# A nanobody against a helical face of an actinomycete secreted protein

A lone tyrosine, flanked by arginines, marked the helical site on the target, a secreted protein from Actinomycetes (the sequence may be just one domain). Beside it ran a stretch that mixed aspartates with aliphatic side chains.

Target: MTSVGEVKLALEQSCEFLRDAYRSVREAQAALDEAVDLLVEASANHHESLVPAGFVKARERFADELDLIVGSLDLVQRLAVEL

Starting nanobody: QVQLVETGGGLVQPGGSLRLSCTASGFTIGNAIMNWVRQAPGKGLEWLSGIEPVDGNTYYADSVKGRFTISRDNAKNTLYLQMNSLQPDDTAVYFCAKTDRVAGPDIRSLSEIGYWGQGTQVTVSS

Structure prediction before any mutation:
Amino acid sequence: MTSVGEVKLALEQSCEFLRDAYRSVREAQAALDEAVDLLVEASANHHESLVPAGFVKARERFADELDLIVGSLDLVQRLAVEL
Amino acid sequence: QVQLVETGGGLVQPGGSLRLSCTASGFTIGNAIMNWVRQAPGKGLEWLSGIEPVDGNTYYADSVKGRFTISRDNAKNTLYLQMNSLQPDDTAVYFCAKTDRVAGPDIRSLSEIGYWGQGTQVTVSS
């Protein structure tokens, strides 16, 4: 039978994984935005945008992932406090 | 049941300093993007500063960079805005605000703010 202390430790470890995930997604988002800025600048004399449609979709997906991560972090932390 | 309560506003002379506090309840402040926003008389809302969840990276509008400092105390579930070198143009109602959605790297978006405090008046007058 798993003790309350063992469960609390596992929840705290999960929080650290979620924090790492937040950092990773935020870094990817920042890198993508930098690439988009360069492509917009490169498009200055171009009839059409050089920014791939996939980059726009990826930005939206990263926002969704960040929302899920912080929501999960809040839930796990609340549970850990209640134990 | 998210609540945000600002305190620390008041009257101050030009060049003076104030520290605003915002006590949060119903959520953990370290897991949200938190913002300070102001509204000067007869003007629209101006985003001033934000602090990210997790590592607490901070961002500032150019109009306040170098003079204002956002910070938080996770143990007290409280957000702060230290305001230095205040000028008459800083006269406004100052709001603590919680972003509802972590939308992209542009955390300066007022449209994603879902919860607001009541505001605290800051008046800078000689």

Every structure and outcome here came from computational prediction, and none was measured. Each round mutated the incumbent, the best design so far. Numbering is sequential along each chain and follows no antibody scheme.

## CDR1 and CDR2

Round 1 introduced G26L, and predicted binding stayed about level. The CDR1 glycine had no steady contact, and leucine only grazed target R78, probably burying too little surface to matter. The starting design remained the incumbent.

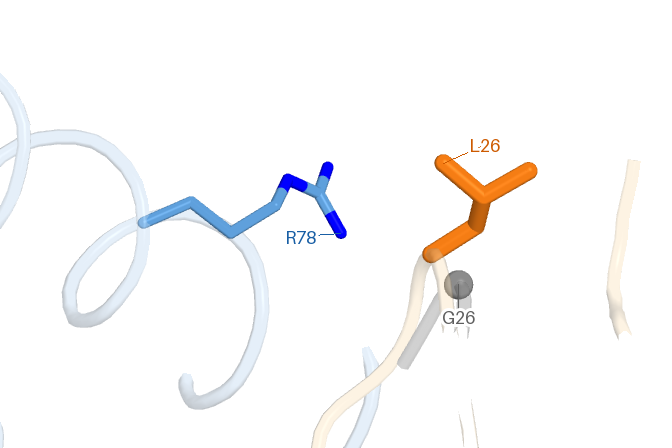
G26L near target R78, with the old side chain gray, the new one orange and target residues blue. Each close-up shows one of several predicted models, with close polar atoms joined by dashes; some don't hold up in repeat predictions, and the text doesn't count them.

In round 2, N31D/E52T was predicted to bind worse. In the incumbent, N31 in CDR1 hydrogen-bonded to target Q77, while E52 in CDR2 hydrogen-bonded to target Y22 and formed a salt bridge with R26. The variant could not be placed reliably, and neither mutation could be blamed alone.

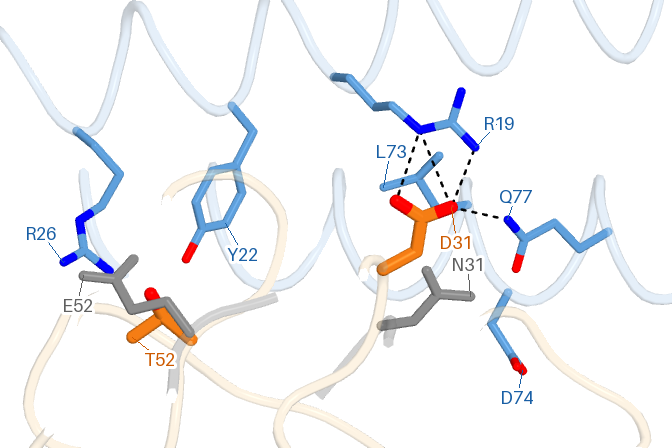
N31D/E52T with target Y22, R26, D74 and Q77.

Round 3, N31S/P53M, weakened predicted binding. It replaced both the amide that bonded to target Q77 and the CDR2 proline that rested against target Y22 and V70. The resulting pose was uncertain, leaving the cause open.

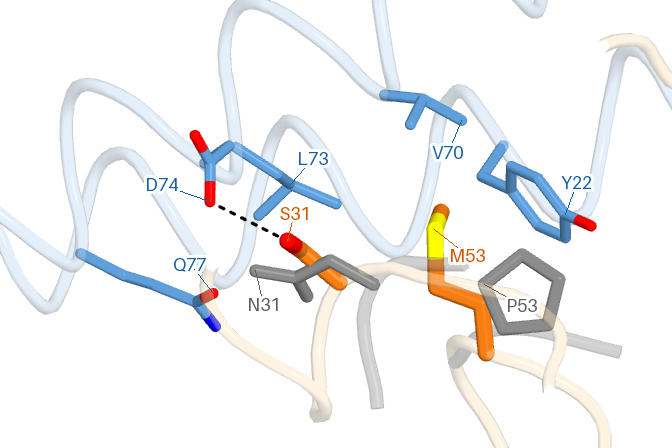
N31S/P53M with target Y22, V70 and Q77.

## The loops facing the charged patches

R101P, in round 4, made little difference to predicted binding. The CDR3 arginine had formed salt bridges with target D64 and D67; proline instead lay against V70, G71 and D74 in a shifted pose. Binder N31 left target Q77 and binder P53 left V70, but binder G30 and N31 bonded to target R19, and binder K98 paired with D74. These gains may have offset the losses, and the incumbent stayed.

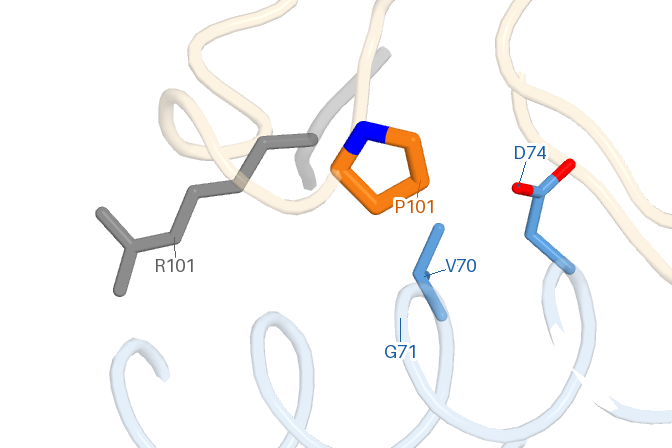
R101P with target V70, G71 and D74, the old binder laid onto the new pose.

Round 5 tested V54D, which was predicted to bind far worse. The CDR2 valine had nestled against target R19 and Y22, and no dependable pose emerged with aspartate. An acid can look attractive near arginines, but this spot probably needed nonpolar surface against the tyrosine ring and the arginine's hydrocarbon stem.

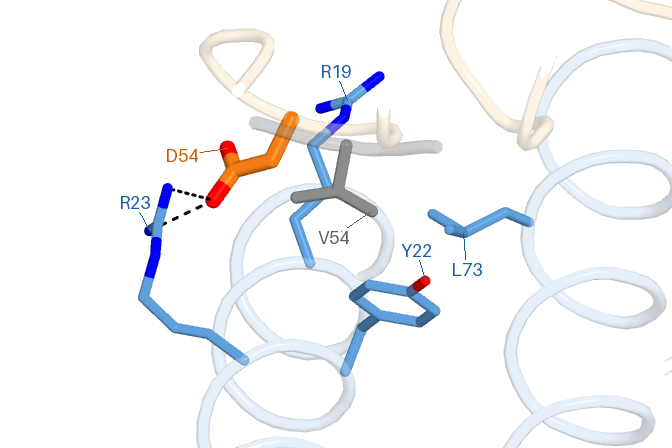
V54D among target R19, Y22, R23 and L73.

With E52N in round 6, predicted binding fell sharply. Glutamate had engaged target Y22 and R26, whereas the shorter, neutral asparagine cannot form a salt bridge. The variant had no reliable placement, so it was unclear whether those contacts or some effect on the loop itself accounted for the drop.

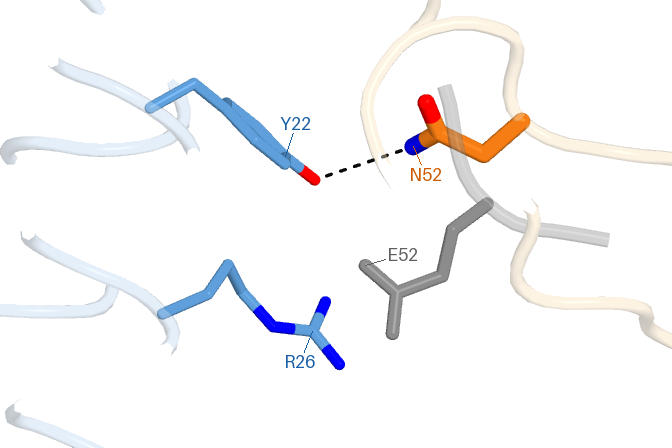
E52N beside target Y22 and R26.

The round 7 variant, N31R, was predicted to bind worse. Asparagine had bonded to target Q77, and arginine left the pose unresolved. A long, charged side chain may have been hard to accommodate so close to the helix.

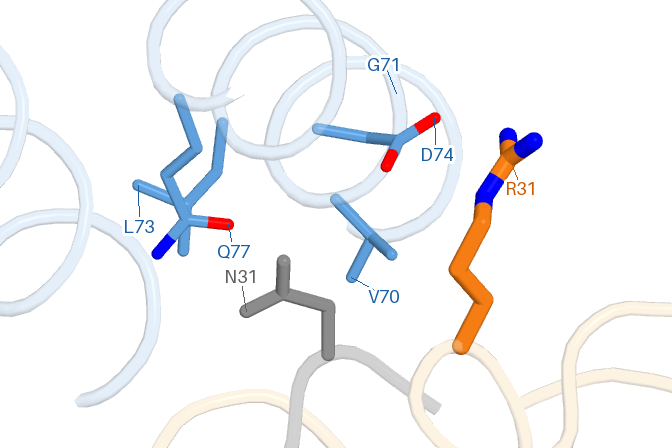
N31R with target V70, L73, D74 and Q77.

## CDR3 between target R26 and D67

Round 8 brought R101S and no appreciable change in predicted binding. Serine replaced the salt bridges to target D64 and D67 with a hydrogen bond to D67. The backbone of binder V102 gained a bond to target R26, and binder A103 met target A63, while binder E52 lost Y22 and R26 and binder P53 lost V70. Again the interface seemed able to compensate for losing the arginine, though serine was not adopted.

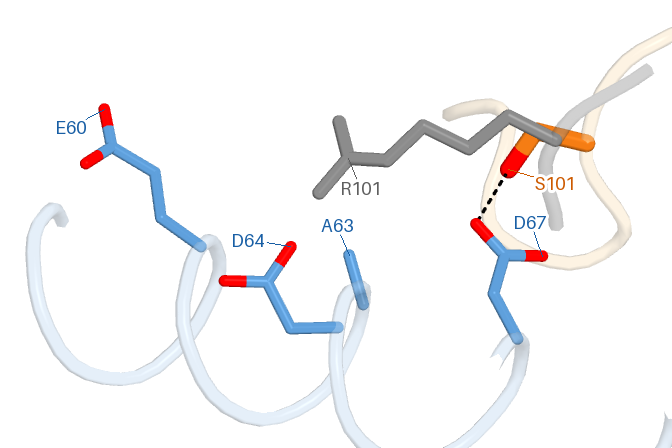
R101S with target A63, D64 and D67.

G104Y, in round 9, was predicted to bind about as well as the incumbent and was set aside. Glycine's backbone hydrogen bond to target R26 gave way to tyrosine packing against the same residue, and binder E52 lost its bond to target Y22. The added bulk apparently just traded one kind of contact for another.

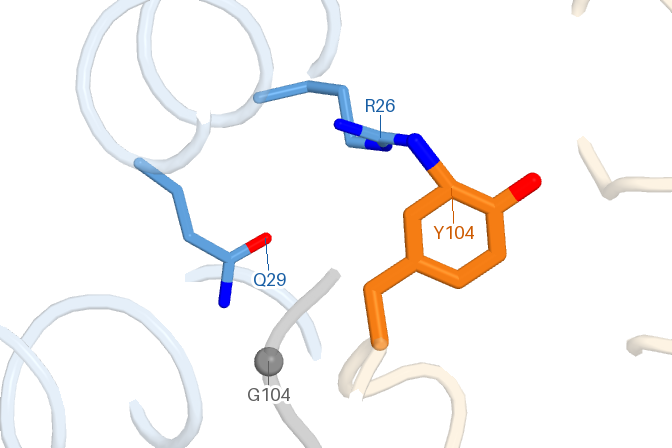
G104Y beside target R26 and Q29.

## CDR1 and CDR3 along the acidic helix

Round 10 made N31T, which was predicted to bind better. Threonine gave up the hydrogen bond to target Q77 and settled against L73 and D74. Binder T28 now bonded to Q77 and, through its backbone, to D74, while the backbone of binder V102 reached target R26. A compact, branched side chain bearing a methyl group plausibly suited this partly nonpolar patch better than asparagine or arginine.

Binder E52 lost its bonds to target Y22 and R26 despite the improvement, so those bonds alone were unlikely to explain round 6. N31T was carried forward.

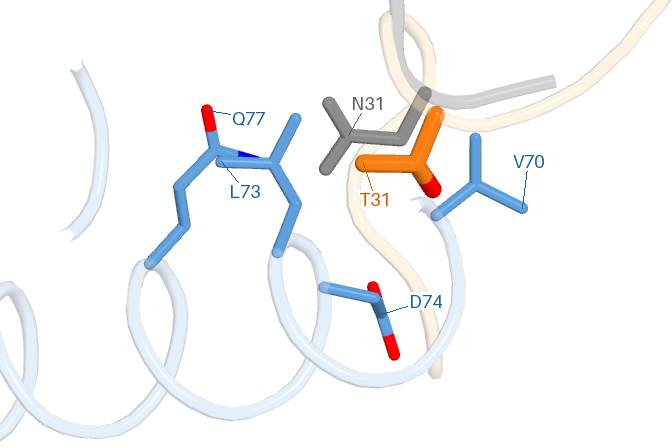
N31T with target V70, L73, D74 and Q77.

In round 11, T28S/R101Y was predicted to bind worse than the new incumbent. Serine kept the hydrogen bonds to target D74 but lacked threonine's contacts with Q77 and R78. Tyrosine lay against target A63 and D67 and hydrogen-bonded to D64, replacing the salt bridges. Binder V102 also lost its backbone bonds to target R26 and D67, although binder E52 and P105 picked up R26. Either mutation, or both, could have caused the decline.

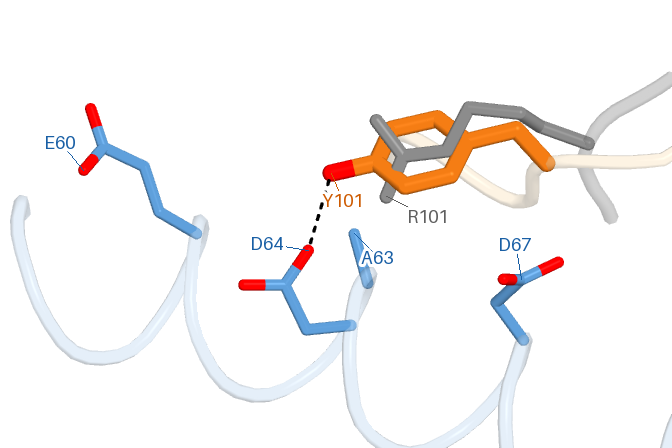
R101Y with target A63, D64 and D67.

V102K lowered predicted binding in round 12. This CDR3 valine had covered target L66, D67 and V70 while its backbone bonded to R26 and D67. Lysine made only a salt bridge to target D64, which binder R101 lost in turn; binder T28 also let go of Q77, and binder A103 of A63. Reassigning a charge pair was apparently poor compensation for the lost packing and backbone bonds.

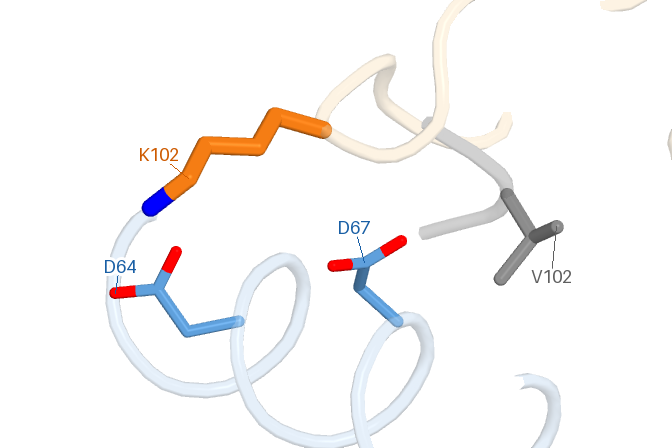
V102K with target D64 and D67, the old binder laid onto the new pose.

Round 13 combined F27Y/A103G, and the pair was predicted to bind better. In CDR1, either aromatic residue merely brushed target D74 and R78. In CDR3, alanine's packing against target A63 and L66 was replaced by a glycine backbone hydrogen bond to D67. Glycine's flexibility may have let the loop approach more closely, but neither mutation was tested alone. Both joined N31T in the incumbent.

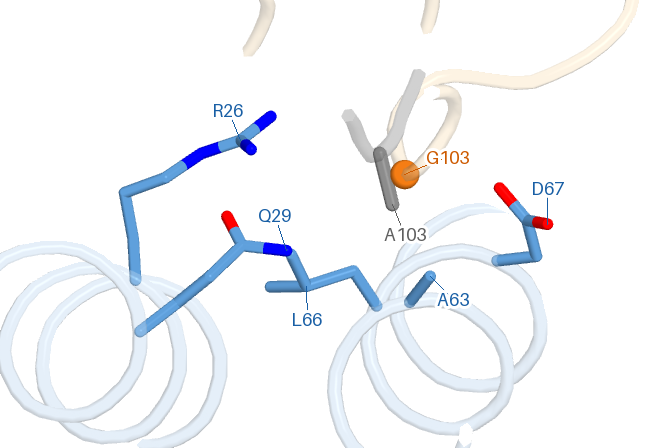
A103G with target A63, L66 and D67.

## The tyrosine patch and the rim

P53M, by itself in round 14, was predicted to bind far worse. Proline had fitted against target Y22 and V70, whereas methionine found no stable partner. Over in CDR1, binder T28 lost its hydrogen bonds to target D74 and Q77. New contacts from binder E52 to target Y22 and R26, and from binder V102 to Y22, did not compensate. The compact, rigid ring probably helped seat the binder as well as providing local packing.

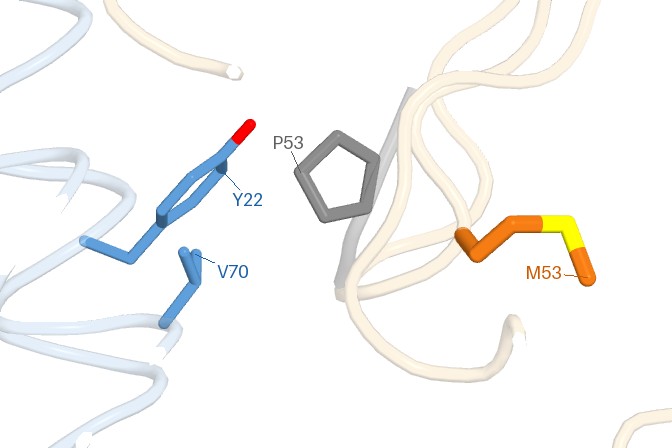
P53M beside target Y22 and V70.

In round 15, G30D improved predicted binding. The CDR1 glycine had made no lasting contact, but aspartate hydrogen-bonded to target Q77, and the backbone of binder G103 gained a bond to target Q29. A short hydrogen-bond acceptor seemed well matched to the nearby glutamine amide. The incumbent took on G30D.

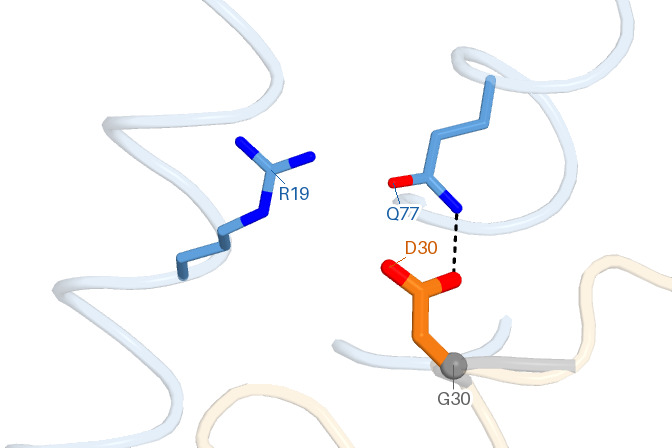
G30D with target R19 and Q77.

Round 16 paired D30Q/D55F, and the variant was predicted to bind far worse. Glutamine only skimmed target R19 and Q77, without aspartate's hydrogen bond. In CDR2, phenylalanine spread over target R19, Y22 and R23 but gave up the salt bridge to R23. Broader nonpolar contact apparently could not replace the polar pairings, though each mutation's share was unknown.

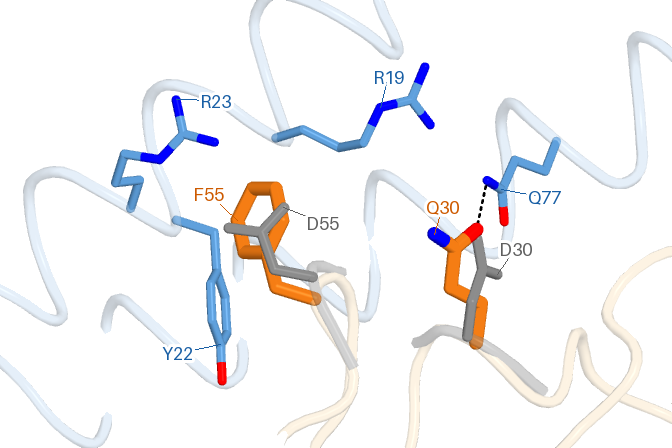
D30Q/D55F with target R19, Y22, R23 and Q77.

## The base of CDR3

E112L, in round 17, left predicted binding essentially unchanged and was not retained. Neither glutamate nor leucine engaged the target consistently, as expected for a position outside the interface.

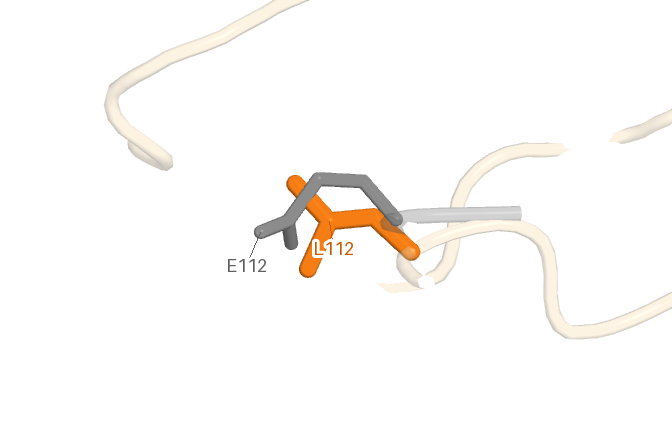
E112L, with no target residue close enough to be drawn.

## The whole interface

The best design carried F27Y/G30D/N31T/A103G. It was predicted to bind far better than the start, and its interface was modelled with confidence.

Final nanobody: QVQLVETGGGLVQPGGSLRLSCTASGYTIDTAIMNWVRQAPGKGLEWLSGIEPVDGNTYYADSVKGRFTISRDNAKNTLYLQMNSLQPDDTAVYFCAKTDRVGGPDIRSLSEIGYWGQGTQVTVSS

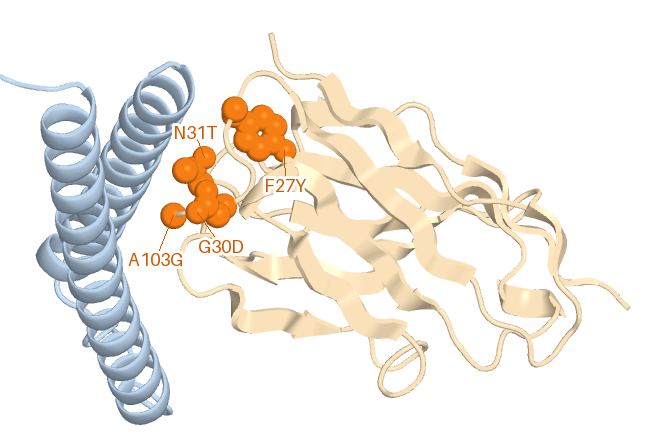
The final complex, with the target pale blue, the binder pale orange and side chains that differ from the start as orange spheres.

The predictions favored short, mostly polar side chains in CDR1: T28 hydrogen-bonding to target D74 and Q77, D30 bonding to Q77, and T31 lying against V70, L73 and D74. In CDR2 they favored compact nonpolar residues, P53 and V54, around target Y22, with the acidic D55 paired to target R23. Support for T28 and D55 came only from their contacts and from double mutants. Binder E52 was worth keeping, although the final contacts did not show why.

In CDR3, the preferred arrangement put a small hydrophobic V102 on target L66 and V70, with the backbone of V102 and G103 bonding to target R26, Q29 and D67. G103 had been tested only alongside Y27. Binder R101 complemented target D64 and D67, but serine or proline could stand in without a clear predicted cost.

The predictions argued against aspartate at binder position 54, lysine at 102, arginine at 31, methionine at 53 and asparagine at 52, and showed no benefit from added hydrophobic surface at 26, 104 or 112. Overall, they favored small side chains fitted closely against the helices, with charges kept out of the nonpolar contact positions even where an opposite charge lay nearby.